The starting design was a 66-residue minibinder set against a phosphatase from the DPANN group of archaea. It met the target with a loop near its N-terminus and with its second and third helices.

Target sequence: MITGLQNILDTELEKMIEYIKGDLFDAETDALAHGCNTIGKMNAGIAKEFKKRFPEMYEDYKARCRKGLFLPGKGYIFKNYKKPHIINLGTQCDEGASIYYVEKSLGWLYDSYKEIGLKDVAIPKIASGLGGLEWPDVEKVLKDYFYNSDLLIQVREKD

Starting binder sequence: QELNIDIDEVDLDQLSLEQAQALYAEVQAKANLDDEDVQDFLAYIKFYMKALKNPSYQRQRARQQQ

Predicted structure:
């Protein structure tokens, strides 16, 4: 039966981005992704919830930033013991978020999701909060990569 | 004299620009500046102060209060 995931199985199968009203952390996807700075702190915005819920991910993220192993425009996956895994996208530098870094980090996800084995990923409206970008600009980049991909992107926003 | 703040537990969302500036000055004056964690925190406060000046973030922050 057709699921509440709103996937279209006819000639409209190019739509692999769905919008869900709900808490990001209620998603049952393979991974959650979010935009990150490369300074190595999560003291504001939705990053606080990622640190609170995934403290081992936060310590790993901090260490990578300290060692210069996580740079703007890059991305990586932190594998938890069980799903969801956490994808950190380097959308921000010291000067704030940049659409260039959004494009590069989402490009990394696009190039990597099959090798990692991801079928779906939930995201907030990345880079638009503390990052200071307008969501329509970020959304365009997201659609350019994933609209016709095999990776289902769930964009989640609380009411 | 000594800084008595757990920098990983500070919630910057609660701070105005003036309060973030004051926090920056206090950390710079009282903390061990050879500590890399302190250096990273100072860099992050600067990033946050820039974000507080961004109109897009200001609007989105106001909506989060609803």
């Amino acid at each position: 039966m057709i699921t509440g995931l709103q996937n279209i199985l006819d000639t409209e199968l190019e739509k692999m981005i769905e919008y869900i009203k709900g808490d990001l952390f209620d998603a049952e996807t393979d991974a959650l992704a979010h935009g990150c700075n490369t300074i190595g702190k999560m003291n504001a915005g939705i990053a606080k919830e990622f640190k609170k819920r995934f403290p081992e991910m936060y310590e790993d993220y901090k260490a990578r930033c300290r060692k210069g192993l996580f740079l703007p425009g890059k991305g990586y996956i932190f594998k938890n013991y069980k799903k969801p895994h956490i994808i950190n996208l380097g959308t921000q530098c010291d000067e704030g978020a940049s659409i260039y870094y959004v494009e590069k980090s989402l490009g990394w996800l696009y190039d990597s999701y099959k090798e990692i084995g991801l079928k779906d990923v939930a995201i907030p409206k990345i880079a638009s909060g503390l990052g200071g970008l307008e969501w329509p600009d970020v959304e365009k980049v997201l659609k350019d990569y994933f609209y016709n991909s095999d990776l289902l992107i769930q964009v989640r926003e609380k009411d | 004299q000594e800084l008595n703040i757990d920098i990983d537990e500070v919630d910057l969302d609660q701070l105005s620009l003036e309060q973030a500036q004051a926090l920056y000055a206090e950390v710079q004056a009282k903390a061990n500046l050879d500590d890399e964690d302190v250096q990273d925190f100072l860099a992050y406060i600067k990033f946050y102060m820039k974000a507080l000046k961004n109109p897009s973030y200001q609007r989105q922050r106001a909506r989060q209060q609803q």

The binder's acidic loop, from Ile7 to Asp13, made backbone hydrogen bonds to target Asn43 and salt bridges to target Lys41, Lys48 and Lys62. Helix 2 began with acidic residues beside target Arg66, then laid Tyr44, Phe47 and Tyr48 across a surface that included target Ile39, Ala44 and Leu130. Helix 3 followed the target loop from Ser128 to Glu134. All structures and outcomes described here were predicted by computation, and none was measured.

## Candidate 1: position 48

The edit p.Tyr48Arg was computed to be strongly unfavorable. In helix 2, the binder's tyrosine had rested against target Ala44 and Leu130, and with arginine there the binder could not be placed reliably. A flexible, charged side chain probably suited these nonpolar neighbors poorly. The starting design remained the current lead.

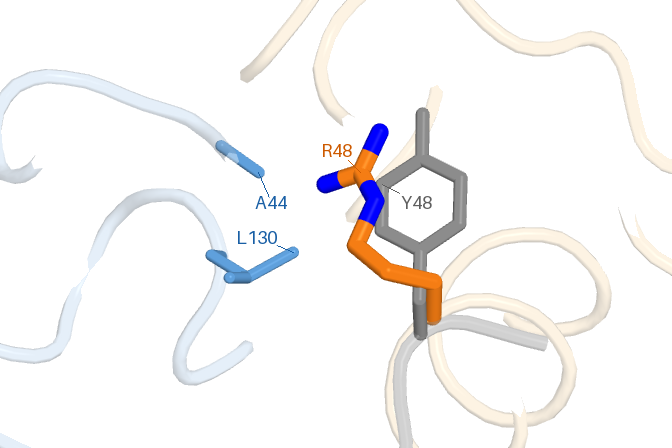
The edit p.Tyr48Arg is laid onto the earlier pose beside target Ala44 and Leu130, with the old side chain gray, the new one orange and target residues blue. The close-ups each come from a single predicted structure, whose polar contacts are dashed; the text counts only contacts that most of the models share.

## Candidate 2: positions 8 and 48

Together, p.Asp8Asn/p.Tyr48Leu were computed to be highly unfavorable. Binder Asp8 had formed salt bridges with target Lys41 and Lys62, which neutral asparagine cannot do. Leucine kept binder position 48 nonpolar but gave up the broad ring. No dependable complex emerged, and either edit could have been responsible.

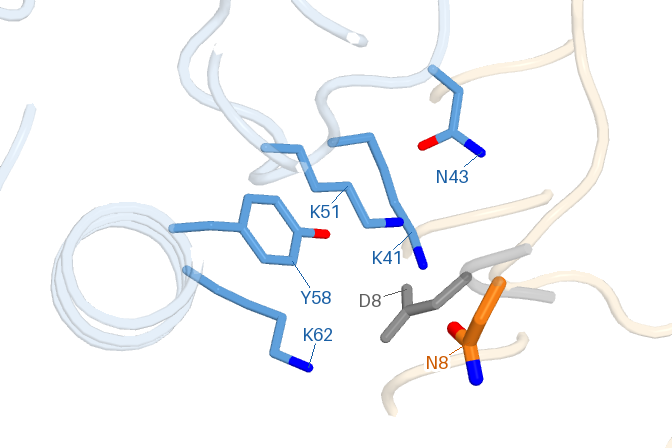
The edit p.Asp8Asn is shown among target Lys41, Asn43, Lys51, Tyr58 and Lys62.

## Candidate 3: position 41

Adding a hydroxyl through p.Phe41Tyr was computed to be unfavorable. Binder Phe41, in helix 2, had only grazed target Lys41 and Asn43, and the variant's placement was uncertain. Such marginal contacts did not explain the loss.

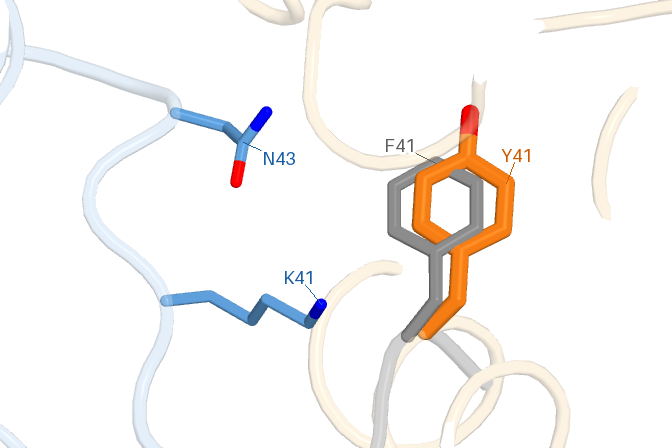
The edit p.Phe41Tyr appears beside target Lys41 and Asn43.

## Candidate 4: positions 57 and 59

For p.Tyr57Phe/p.Arg59Phe, the computed effect was unfavorable. In helix 3, binder Tyr57 had leaned on target Gly129 and Leu130, while binder Arg59 paired with target Glu134. The edits removed a hydroxyl and a positive charge at once and left no trustworthy pose, so their costs could not be separated.

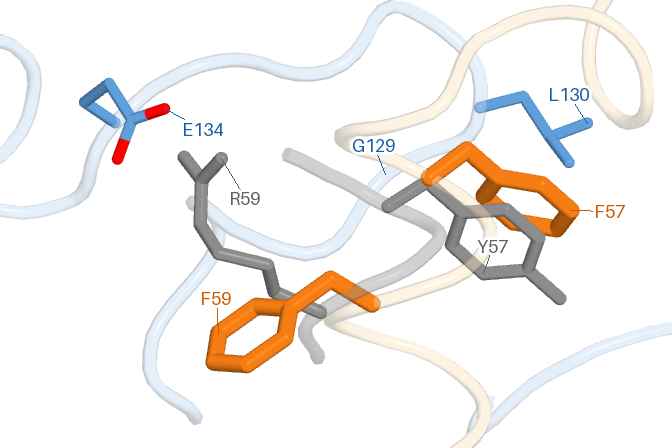
The edits p.Tyr57Phe/p.Arg59Phe are drawn with target Gly129, Leu130 and Glu134.

## Candidate 5: position 54

The single edit p.Asn54Leu was computed to be unfavorable. Binder Asn54, in the loop between helices 2 and 3, had sat against target Gly132, whereas the leucine variant found no clear docking position. A small polar amide may have suited the exposed backbone of a glycine better than a branched hydrocarbon did.

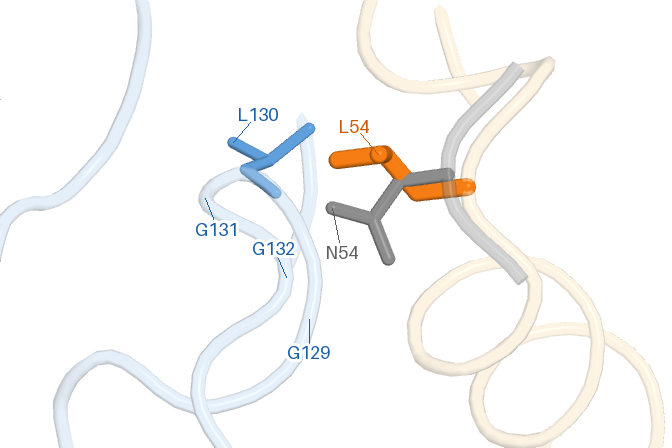
The edit p.Asn54Leu is shown along target Gly129 to Gly132.

## Candidate 6: position 36

The edit p.Glu36Pro was computed to be favorable, and this candidate became the current lead. Binder Glu36 had both touched target Arg66 and formed a salt bridge with it. Proline kept only the packing, while binder Asp8 gained contact with target Tyr58. Proline is often well accommodated at the start of a helix, so it may have steadied helix 2 while binder Asp37 and Asp40 still answered the arginine's charge.

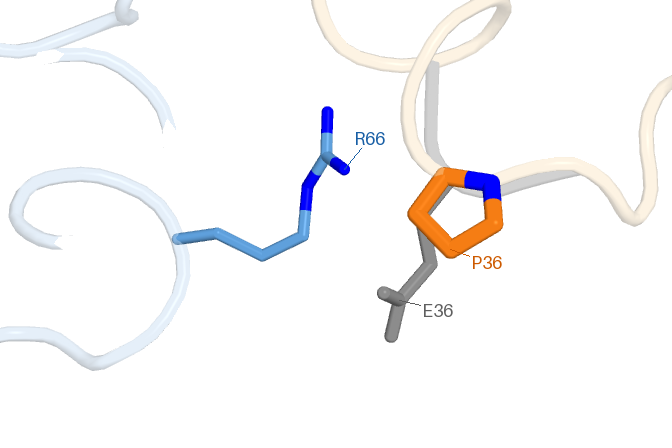
The edit p.Glu36Pro appears next to target Arg66.

## Candidate 7: positions 8 and 44

A strongly unfavorable result was computed for p.Asp8Trp/p.Tyr44Asp. The first edit put a bulky, neutral ring where the binder's aspartate had paired with target Lys41 and Lys62. The second removed a ring that had covered target Asn37, Ile39, Lys41 and Asn43. No reliable arrangement was predicted, and both losses may have contributed.

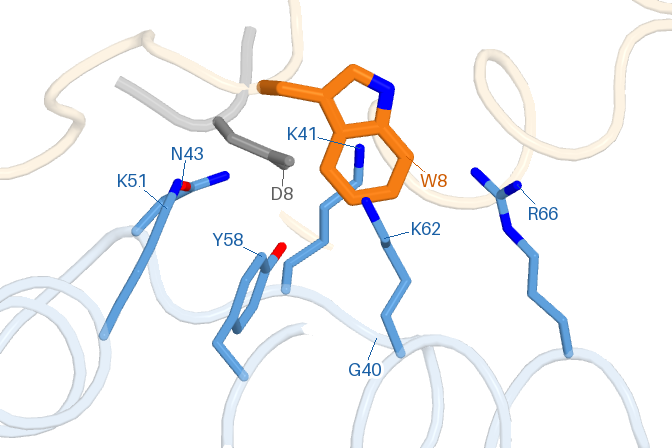
The edit p.Asp8Trp is shown with target residues including Lys41, Lys51, Tyr58 and Lys62.

## Candidate 8: position 57

On its own, p.Tyr57Gln was computed to be markedly unfavorable. The binder's tyrosine had lain against target Gly129 and Leu130. Glutamine touched target Leu130 and Gly132 and hydrogen-bonded to the backbone of Gly129 and Gly132. Elsewhere, binder Gln60 lost its bond to target Gly129, and binder Asp8 its packing against target Tyr58. The new hydrogen bonds apparently could not replace an aromatic face, perhaps because polar groups must shed water to form them.

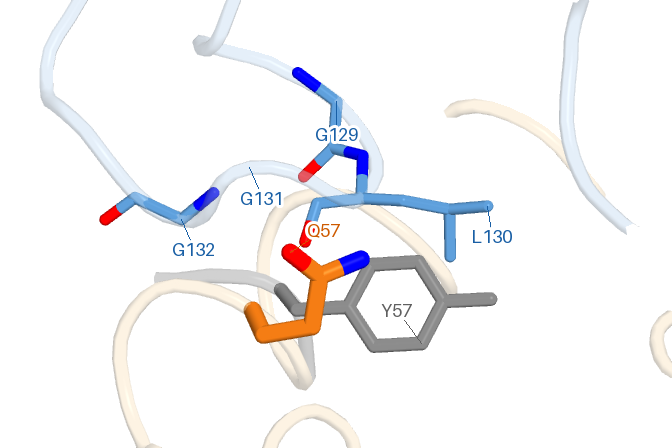
The edit p.Tyr57Gln is drawn against target Gly129 to Gly132.

## Candidate 9: positions 50 and 57

The pair p.Lys50Arg/p.Tyr57Lys was computed to be very unfavorable. Binder Lys50 had made a salt bridge with target Glu95, and arginine preserved its charge. Lysine at binder position 57 replaced the ring beside target Leu130. The variant had no credible pose, and the previous candidate made loss of the ring the likelier cause.

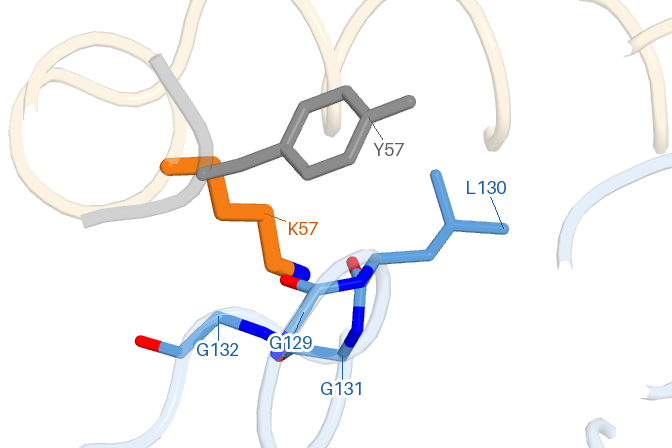
The edit p.Tyr57Lys is laid onto the earlier pose near target Gly129 to Gly132.

## Candidate 10: positions 10, 36 and 41

In combination, p.Val10Gln/p.Pro36Ala/p.Phe41Leu were computed to be strongly unfavorable. Local contacts changed little: binder Gln10 kept the backbone bond to target Asn43, binder Ala36 still met target Arg66, and binder Leu41 brushed target Lys41. However, binder Ile7 moved its backbone bond from target Asn43 to Lys41, and binder Asp8 lost hold of target Tyr58. This suggested a shifted loop, though no single edit could be blamed.

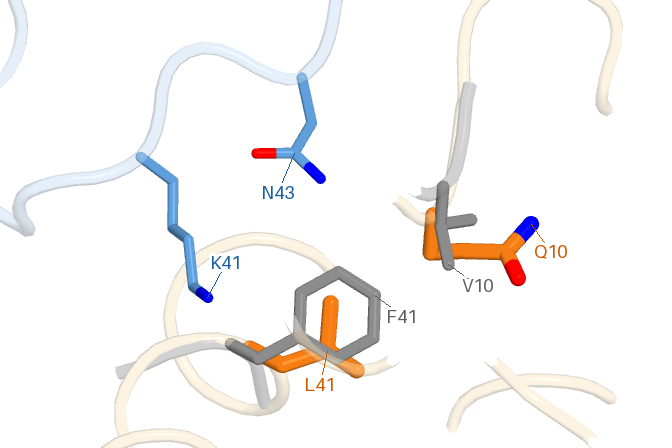
The edits p.Val10Gln/p.Phe41Leu are shown with target Lys41 and Asn43.

## Candidate 11: positions 9, 37 and 44

The computed effect of p.Glu9Tyr/p.Asp37Glu/p.Tyr44Glu was favorable, and all three edits joined Pro36 in the current lead. Binder Tyr9 settled against target Lys51, which glutamate had scarcely reached. Binder Glu37 retained the salt bridges to target Lys41, Lys62 and Arg66. Binder Glu44 gave up the tyrosine's contacts with target Asn37 and Ile39, but stayed against Lys41 and Asn43 and hydrogen-bonded to the latter's backbone and side chain.

Nearby, binder Ala43 took up contact with target Ile39, and binder Asp40 with target Lys41. Glutamate at position 44 plausibly suited this polar patch, but the gain belonged to the edits as a group.

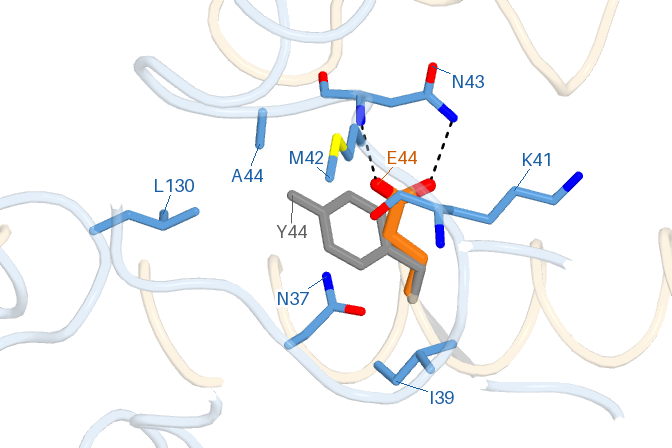
The edit p.Tyr44Glu appears with target residues including Asn37, Ile39, Lys41 and Asn43.

## Candidate 12: positions 10 and 44

The edits p.Val10Ser/p.Glu44Asp were computed to be severely unfavorable. Both binder positions had bonded to target Asn43, and the variant could not be docked with confidence. Aspartate is one methylene shorter than glutamate and may have fallen short of that partner. Binder Val10 had bonded through its backbone, although serine could still have loosened the loop.

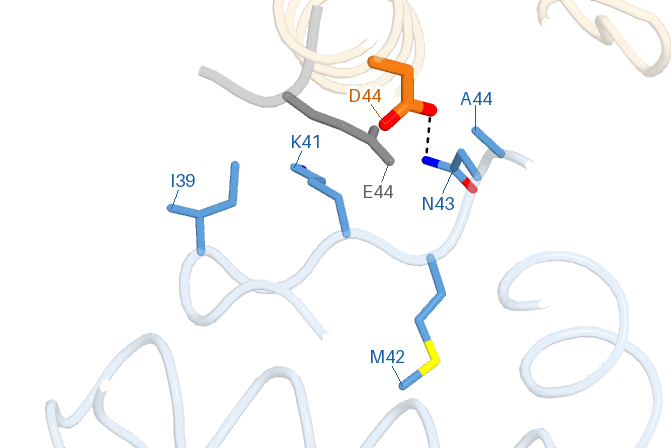
The edit p.Glu44Asp is drawn beside target Ile39 and Lys41 to Ala44.

## Candidate 13: positions 49 and 60

A favorable outcome was computed for p.Met49Lys/p.Gln60Trp, and both edits were carried forward. Binder position 49 made no lasting target contact before or after. Binder Gln60 by then only skimmed target Ser128 and Gly129, whereas tryptophan lay against target Gly45 and Gly129. Glycines leave flat backbone exposed, which a broad ring can cover, so tryptophan seemed the likelier contributor, although it was never tested alone.

Binder Ser56 and Tyr57 also gained hydrogen bonds to the backbone of target Gly129, and binder Arg63 paired with target Glu157. Binder Tyr48 eased away from target Leu130.

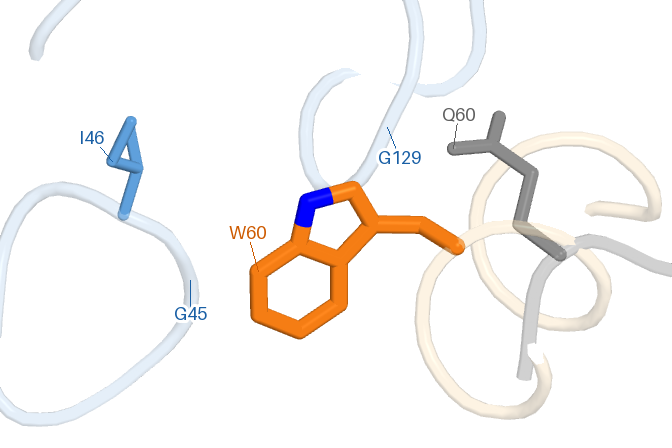
The edit p.Gln60Trp is shown near target Gly45, Ile46 and Gly129, with the old binder laid onto the new pose.

## Candidate 14: positions 12 and 13

The loop edits p.Leu12Ile/p.Asp13Val were computed to be highly unfavorable. Binder Leu12 had bonded backbone to backbone with target Asn43. Binder Asp13 had paired with target Lys48 and bonded to the backbone of target Gly45, roles that a valine side chain cannot fill. Adjacent beta-branched residues may also have distorted the loop, but no reliable pose was available to show it.

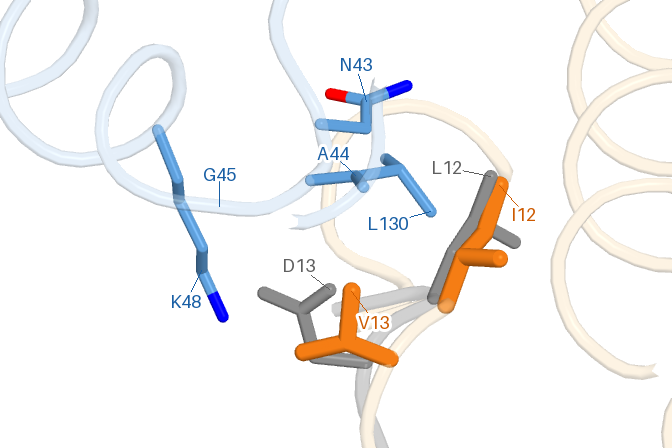
The edits p.Leu12Ile/p.Asp13Val appear with target Asn43, Ala44, Gly45, Lys48 and Leu130.

## Candidate 15: positions 50 and 59

With p.Lys50Arg/p.Arg59Asn, the computed change was unfavorable. Binder position 50 exchanged its salt bridge with target Glu95 for a hydrogen bond to the backbone of target Asp94. Binder position 59 lost its pairing with target Glu134, and binder Ser56 its bond to the backbone of target Leu133. Poorer charge matching was a plausible cause.

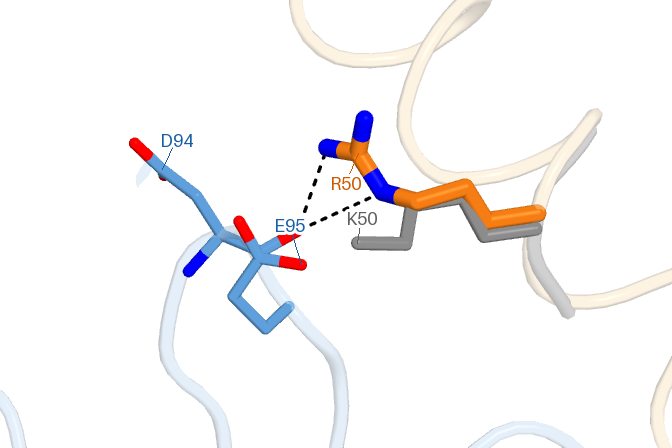
The edit p.Lys50Arg is drawn with target Asp94 and Glu95.

## Candidate 16: positions 48 and 56

The pair p.Tyr48Phe/p.Ser56Ile was computed to be favorable and entered the current lead. Binder Phe48 rested on target Ala44, which the tyrosine by then hardly touched. Binder Ser56 had hydrogen-bonded to the backbone of target Ser128, Gly129, Gly132 and Leu133, while isoleucine instead packed against target Gly132, Leu133 and Glu134.

Binder Asn54 gained a bond to the backbone of target Gly132, although binder Tyr57 lost its backbone bond to target Gly129 and binder Arg59 its salt bridge. Closer nonpolar packing may have outweighed the polar losses, with each edit's share unknown.

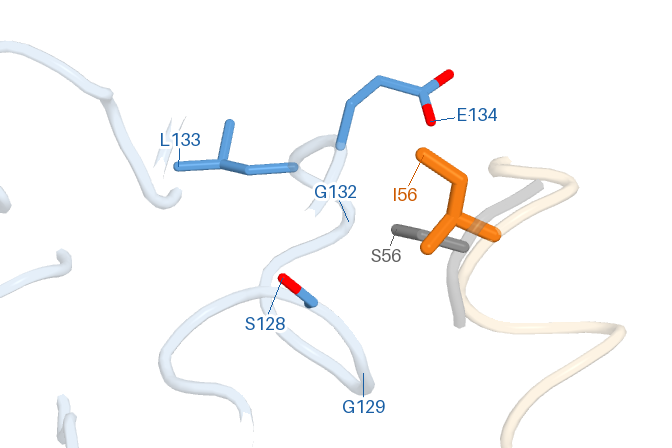
The edit p.Ser56Ile is shown among target Ser128, Gly129, Gly132, Leu133 and Glu134.

## Candidate 17: positions 13 and 44

The edits p.Asp13Leu/p.Glu44Ala were computed to be strongly unfavorable. They removed the binder carboxylates that had engaged target Gly45 and Lys48 from the loop and target Asn43 from helix 2. No convincing complex remained, probably because nonpolar side chains could not satisfy those partners.

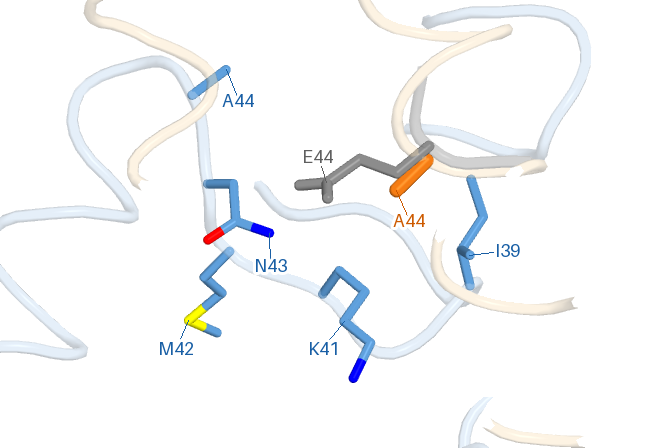
The edit p.Glu44Ala is laid onto the earlier pose beside target Ile39 and Lys41 to Ala44.

## The resulting design

Candidate 16 was the best overall. It carried p.Glu9Tyr/p.Glu36Pro/p.Asp37Glu/p.Tyr44Glu/p.Tyr48Phe/p.Met49Lys/p.Ser56Ile/p.Gln60Trp and was computed to be far more favorable than the start, with a confidently predicted interface.

Final binder sequence: QELNIDIDYVDLDQLSLEQAQALYAEVQAKANLDDPEVQDFLAEIKFFKKALKNPIYQRWRARQQQ

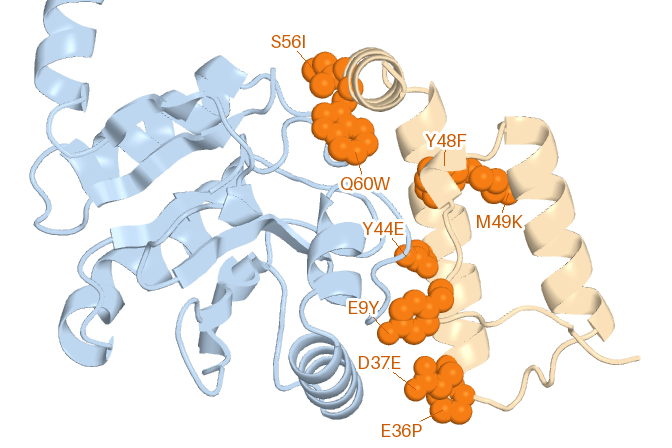
The whole final complex is shown with the target pale blue, the binder pale orange and side chains that differ from the start as orange spheres.

Against the target's basic patch of Lys41, Lys48, Lys62 and Arg66, the predictions favored acidic side chains at binder positions 8, 11, 13, 37 and 40, with proline at 36. Target Asn43 was held by the backbone of binder residues 7, 10 and 12 and by binder Glu44.

Around the target's Ala44, Gly45 and glycine-rich loop, the favored designs placed aromatic rings at binder positions 47, 48, 57 and 60, isoleucine at 56 and asparagine at 54, while binder Lys50 paired with target Glu95. Several of these preferences rested on combined edits, and those at positions 11, 40 and 47 on contacts alone.

The clearest predicted changes to avoid in the binder were arginine at 48, glutamine at 57, leucine at 54 and tyrosine at 41. Combinations that removed the acid at 8 or 13, or shortened the side chain at 44, were also consistently disfavored.